# Designing a nanobody against an Erythrobacteraceae transcriptional regulator

One helical lysine stood out at the site on this Erythrobacteraceae transcriptional regulator, offering a charge to pair with, a long carbon chain to lean against and a backbone to hydrogen-bond.

Target sequence: MDVRTRLATNMKALRKARGWSQEALADEAGLDRTYVSGIERKVKNPTITVIERIAVALGCPLGELLD

Starting nanobody: QVQLVESGGGLVQAGGSLRLSCAASGNIRNIFAMGWYRQTPGSQRELVATIRYGSGGEAGNTNYVDSVKGRFTISGDNAKNTVYLQMSSLKPEDTAVYYCNLIKVDYSEGDVDEYWGQGTQVTVSS

All structures and binding outcomes here were computed, not measured. Nanobody numbering runs sequentially along the chain.

That target lysine, K16, initially met binder Y37, I103 and E114. Nearby, binder F32 covered target A13 and L14, while CDR3 extended along the helix to target T9 and N10. Each trial was compared with the best design so far, called the parent sequence.

## Trial 1: R52V and E58Y

These CDR2 swaps were predicted to strengthen binding and were kept. V52 gave up arginine's salt bridge to target E64, but Y58, replacing an idle glutamate, lay against target C60, P61 and E64 and hydrogen-bonded the G59 backbone. The new aromatic contact plausibly outweighed the lost ion pair.

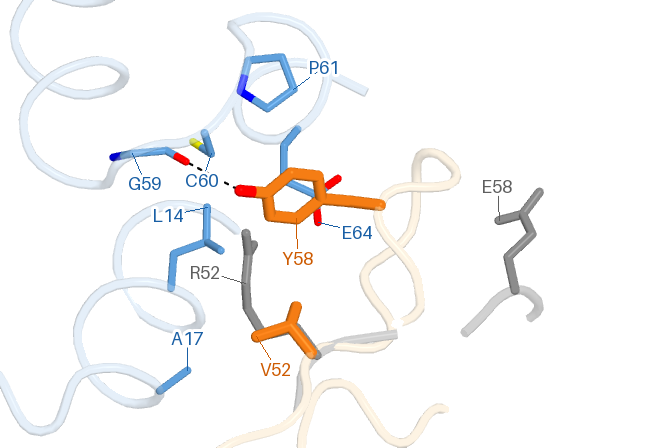
E58Y and R52V near target G59, C60, P61 and E64, with the old binder overlaid on the new pose (old side chains gray, new orange, target blue). Throughout, dashed lines are the polar contacts of just the one model drawn; the text follows the consensus of the predictions, so the two can differ.

## Trial 2: Y58I, Y107Q and V112R

This trio was far inferior by the score and was dropped. No reliable complex was modelled. Two interface rings were removed, and arginine replaced a valine beside target K12, so lost packing and charge repulsion were both possible causes.

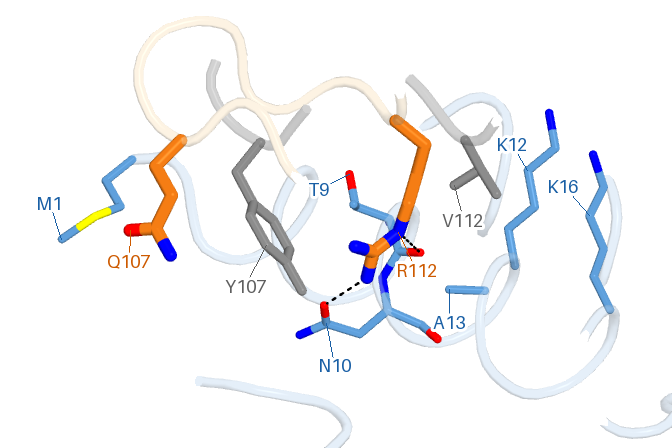
V112R and Y107Q near target M1, T9, N10 and K12.

## Trial 3: V105K

V105K was predicted to boost binding and entered the parent sequence. Valine had reached only target T9, whereas lysine also contacted A13 and hydrogen-bonded N10. A long carbon stem with a polar tip apparently suited this partly polar helix face.

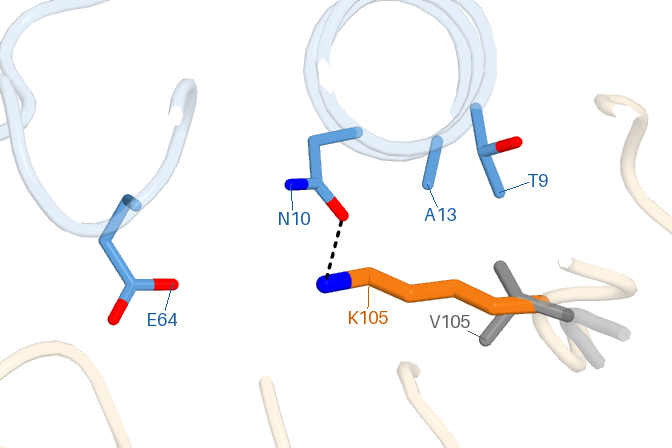
V105K near target T9, N10, A13 and E64.

## Trial 4: F32L and Y107F

The pair was computed to be unfavorable and was discarded. In CDR1, L32 still covered target A13 and L14. In CDR3, F107 kept tyrosine's packing partners but lost its hydrogen bond to target N10. The missing hydroxyl may have mattered, though F32L could also have contributed.

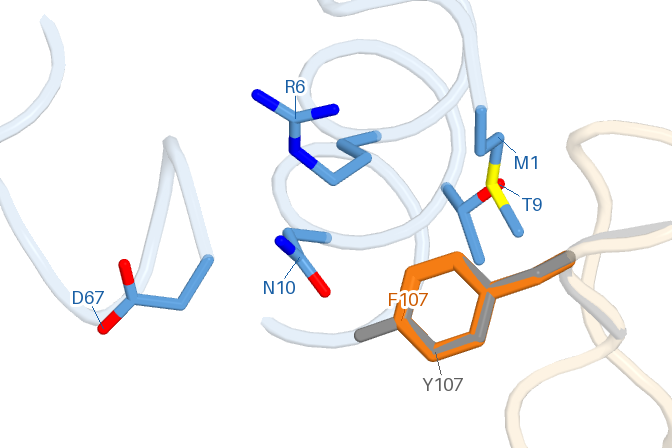
Y107F near target M1, R6, T9 and N10.

## Trial 5: T50G, Y53W and E109R

This combination was superior by the score, and all three swaps were carried forward. The direct contacts did not explain why: G50 lost threonine's bond to the target A17 backbone, W53 had no lasting partner, and R109 only grazed target K42. Elsewhere, binder G110 gained a backbone hydrogen bond to K42, suggesting an indirect effect on loop shape.

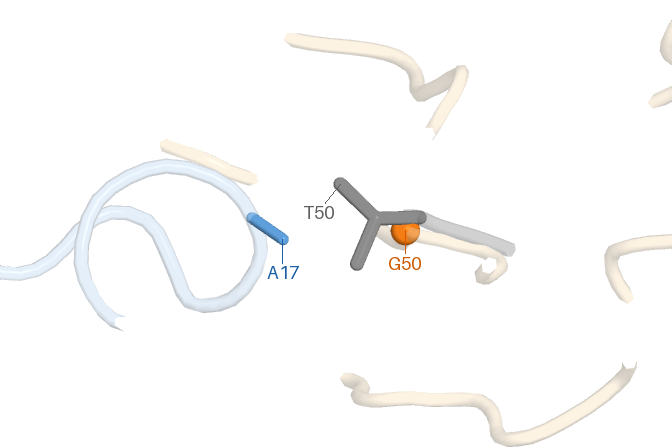
T50G beside target A17.

## Trial 6: I103R and Y107H

These swaps were predicted to weaken binding greatly and were rejected. The model found no dependable pose. I103 had rested on target K16 and A17, probably a poor place for positive charge, and histidine may have lacked tyrosine's reach toward target N10.

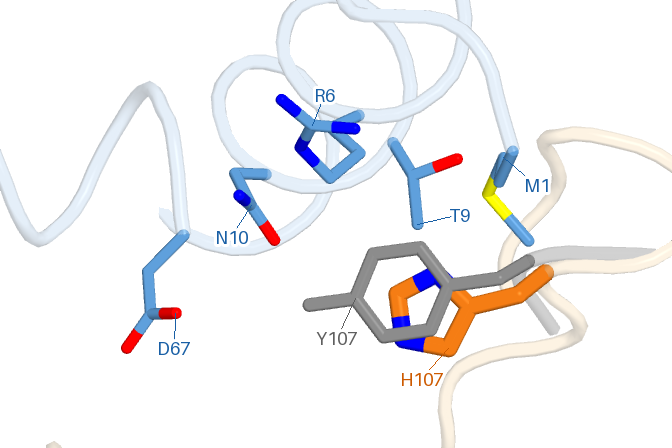
Y107H near target M1, R6, T9 and N10.

## Trial 7: Y107R and R109L

The result was inferior by the score, so the parent sequence stood. Tyrosine had engaged target M1, R6, T9 and N10, but R107 merely brushed M1. Position 109 remained marginal at target K42, making the lost ring the likelier cause.

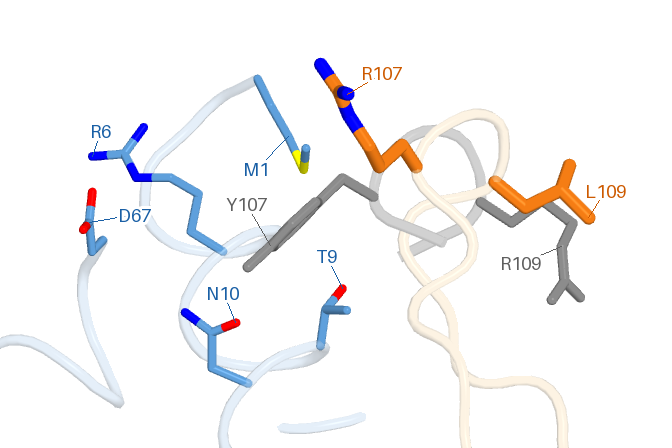
Y107R and R109L with target M1, R6, T9 and N10.

## Trial 8: R109K and V112L

This conservative pair was predicted to diminish binding and was not kept. K109 stayed peripheral, and L112 retained valine's partners, target K12, A13 and K16. However, binder I103 lost packing against target A17, as did binder E114 against K16. The larger leucine may have displaced its neighbors.

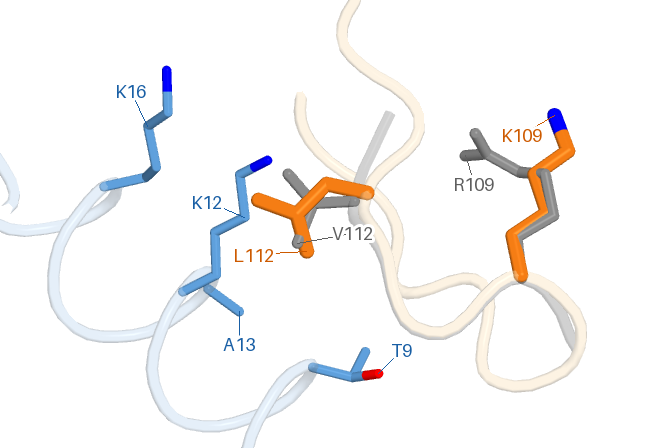
V112L and R109K with target K12, A13 and K16.

## Trial 9: G50Q and D106I

Together these were computed to be unfavorable and were set aside. Q50 pressed against target A17, which glycine had hardly reached, while position 106 still only skimmed target T9. The backbone bond to target K42 shifted from binder G110 to R109. These contacts offered no clear explanation.

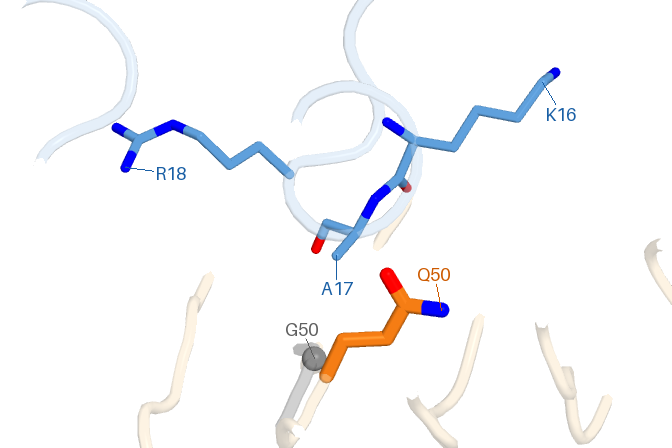
G50Q near target K16, A17 and R18.

## Trial 10: Y58G, D106N and D111T

Predicted binding weakened, and the swaps were dropped. G58 lost tyrosine's hold on target L14, G59, C60, P61 and E64. T111 replaced a salt bridge to target K12 with a hydrogen bond, while N106 changed little. Either the missing ring or the missing charge could have been responsible.

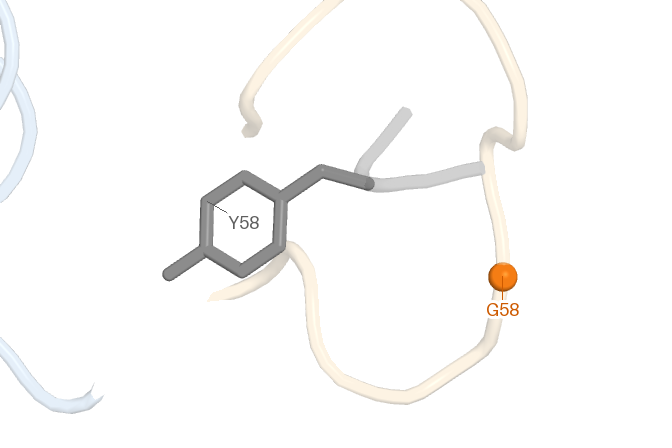
Y58G with the old binder overlaid on the new pose and no target residue near enough to draw.

## Trial 11: V52R and K105V

Restoring these starting residues was far inferior by the score, leaving the parent sequence unchanged. R52 recovered its salt bridge to target E64, but V105 lost the bond to target N10 and scarcely reached T9 and A13. The ion pair apparently could not compensate.

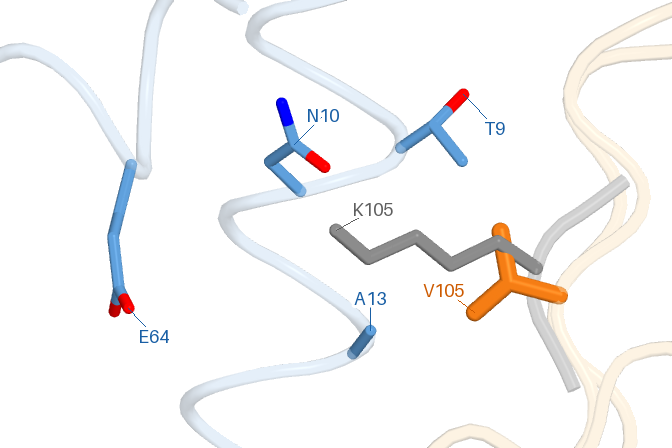
K105V near target T9, N10, A13 and E64.

## Trial 12: Y107N

Y107N was predicted to diminish binding and was rejected. Asparagine made only glancing contact with target M1 and T9, losing R6 and the N10 hydrogen bond. Polarity without tyrosine's size seemed insufficient.

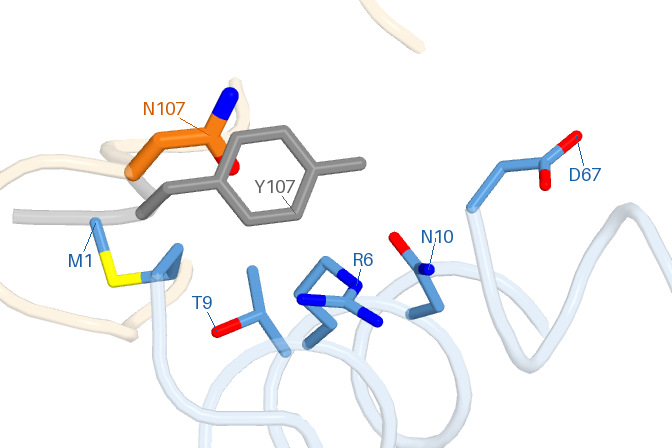
Y107N near target M1, R6, T9 and N10.

## Trial 13: I103A and V112Y

This pair was computed to be highly unfavorable and was discarded. No trustworthy pose emerged. The two branched residues had together covered target K12, A13, K16 and A17, so shrinking one and enlarging the other may have spoiled a close fit.

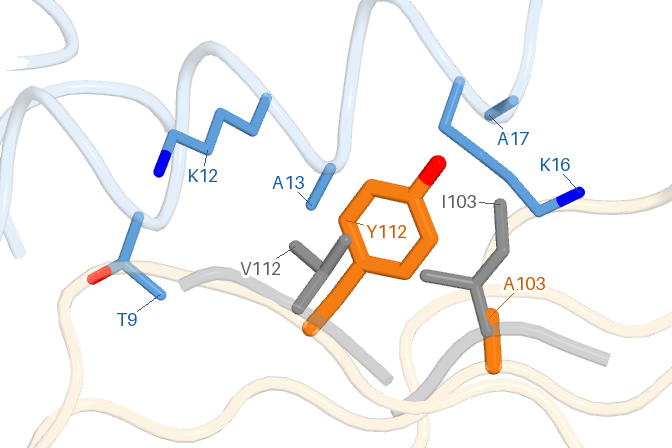
V112Y and I103A near target K12, A13, K16 and A17.

## Trial 14: D106N and G110V

These swaps were predicted to strengthen binding and joined the parent sequence. V110 traded glycine's backbone hydrogen bond to target K42 for packing against that lysine, while N106 remained at the edge of target T9. The nonpolar contact was a plausible cause, although neither swap was tested alone.

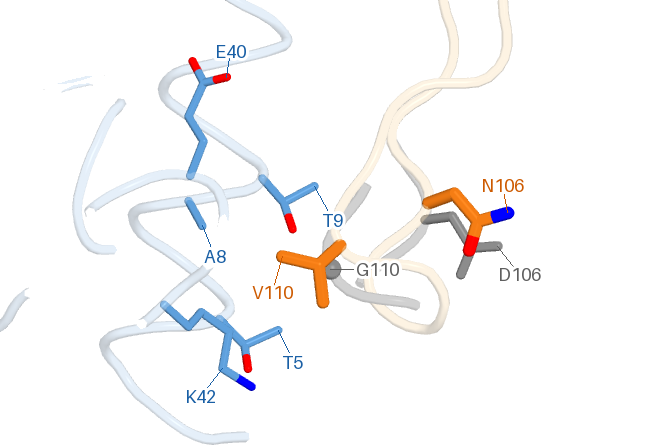
G110V and D106N with target T9, E40 and K42.

## Trial 15: A33I and I103L

Predicted binding fell sharply, and neither swap was kept. I33 made fuller contact with target A17, but L103 lost isoleucine's hold on K16 and A17. Framework contacts with target K16 and R18 also disappeared. Added bulk or altered branching may have shifted the nanobody on the helix.

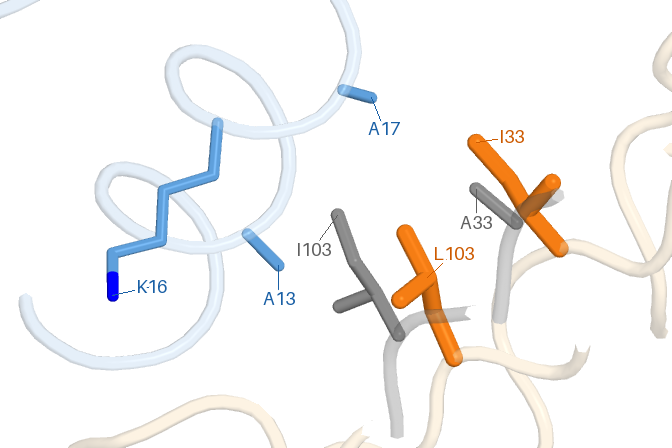
I103L and A33I near target A13, K16 and A17.

## Trial 16: N106P and D111R

The pair was far inferior by the score and was dropped. The binder could not be placed reliably. D111R reversed the charge that had paired with target K12, and proline may have distorted CDR3.

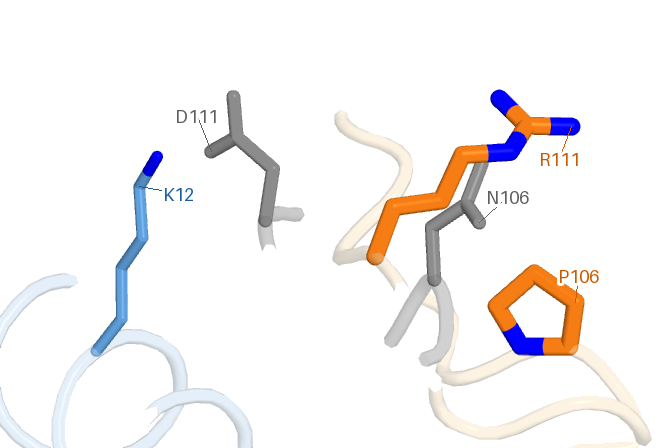
D111R and N106P with target K12.

## Trial 17: V110W

V110W was computed to be unfavorable and was not retained. Whereas valine had leaned on target K42, tryptophan lay against M1, T5 and R6. Binder Y107 lost its packing against target M1, R6 and T9, suggesting that the rings competed for one surface.

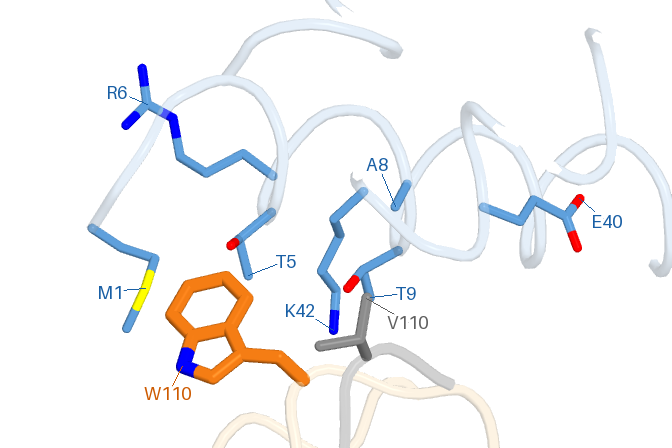
V110W near target M1, T5, R6 and K42.

## Trial 18: K105V and V110G

These reversions were predicted to weaken binding greatly and were rejected. V105 contacted target T9 instead of N10 and A13. G110 formed backbone hydrogen bonds to target T9 and K42, but these apparently did not replace the lost side-chain contacts.

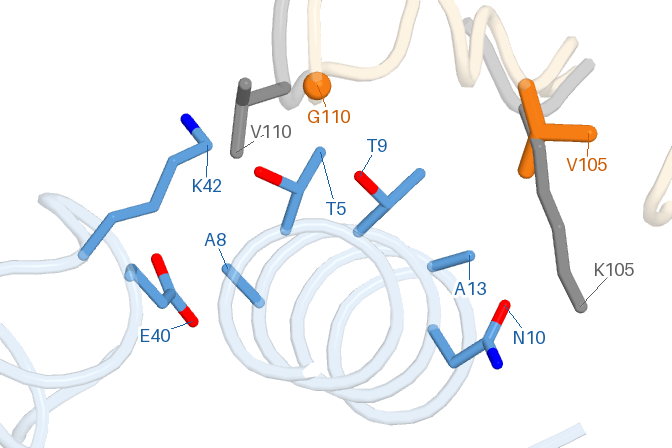
V110G and K105V near target T9, N10, A13 and K42.

## Trial 19: Y107R

On its own, Y107R was inferior by the score, and the parent sequence stood. Arginine kept packing against target M1, R6 and T9, and bonded to N10 and the D67 backbone. However, it lacked the ring and brought positive charge close to target R6, which may have outweighed those bonds.

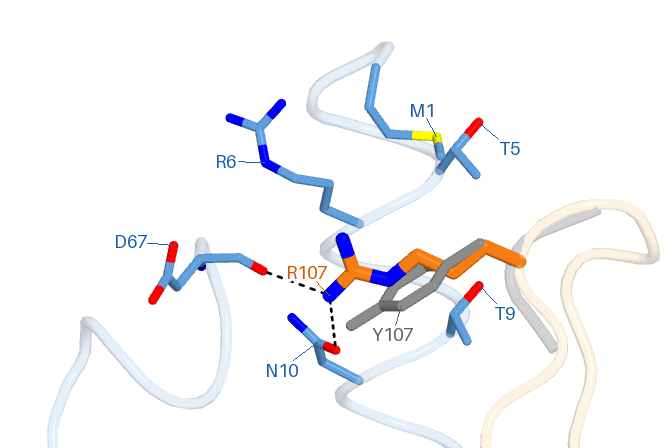
Y107R near target M1, R6, N10 and D67.

## The final design

The best design came from trial 14 and was far superior to the start by the score, with a confidently predicted interface. It carried T50G, R52V, Y53W, E58Y, V105K, D106N, E109R and G110V.

Final sequence: QVQLVESGGGLVQAGGSLRLSCAASGNIRNIFAMGWYRQTPGSQRELVAGIVWGSGGYAGNTNYVDSVKGRFTISGDNAKNTVYLQMSSLKPEDTAVYYCNLIKKNYSRVDVDEYWGQGTQVTVSS

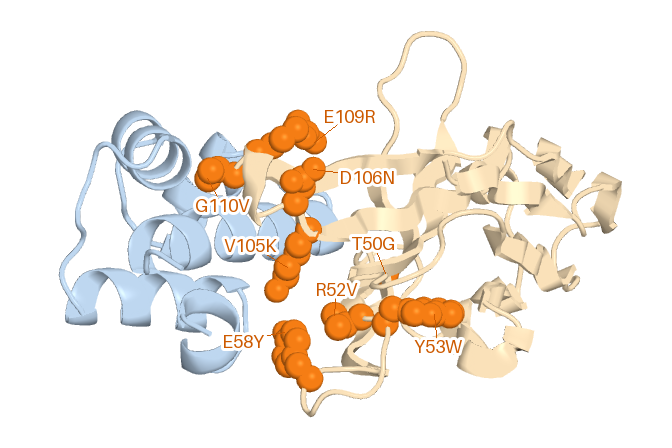
The whole final complex, with the target pale blue, the binder pale orange and changed side chains as orange spheres.

## What this target wanted

The predictions favored a close nonpolar fit around target A13 and A17, supplied by binder F32 and the beta-branched I103 and V112. Acidic D111 and E114 paired with target K12 and K16, while framework Y37, L47 and N63 held the helix at target K16 and R18.

Around that core, they favored a binder tyrosine at 58 for the patch near target P61, a lysine at 105 and a tyrosine at 107 to hydrogen-bond target N10, and a compact valine at 110 against target K42.

Single swaps argued against asparagine or arginine at binder position 107 and tryptophan at 110. Combined swaps suggested, less directly, avoiding shorter side chains at 58 and 105, changes of shape at 103 and 112, and arginines facing target K12 or K16.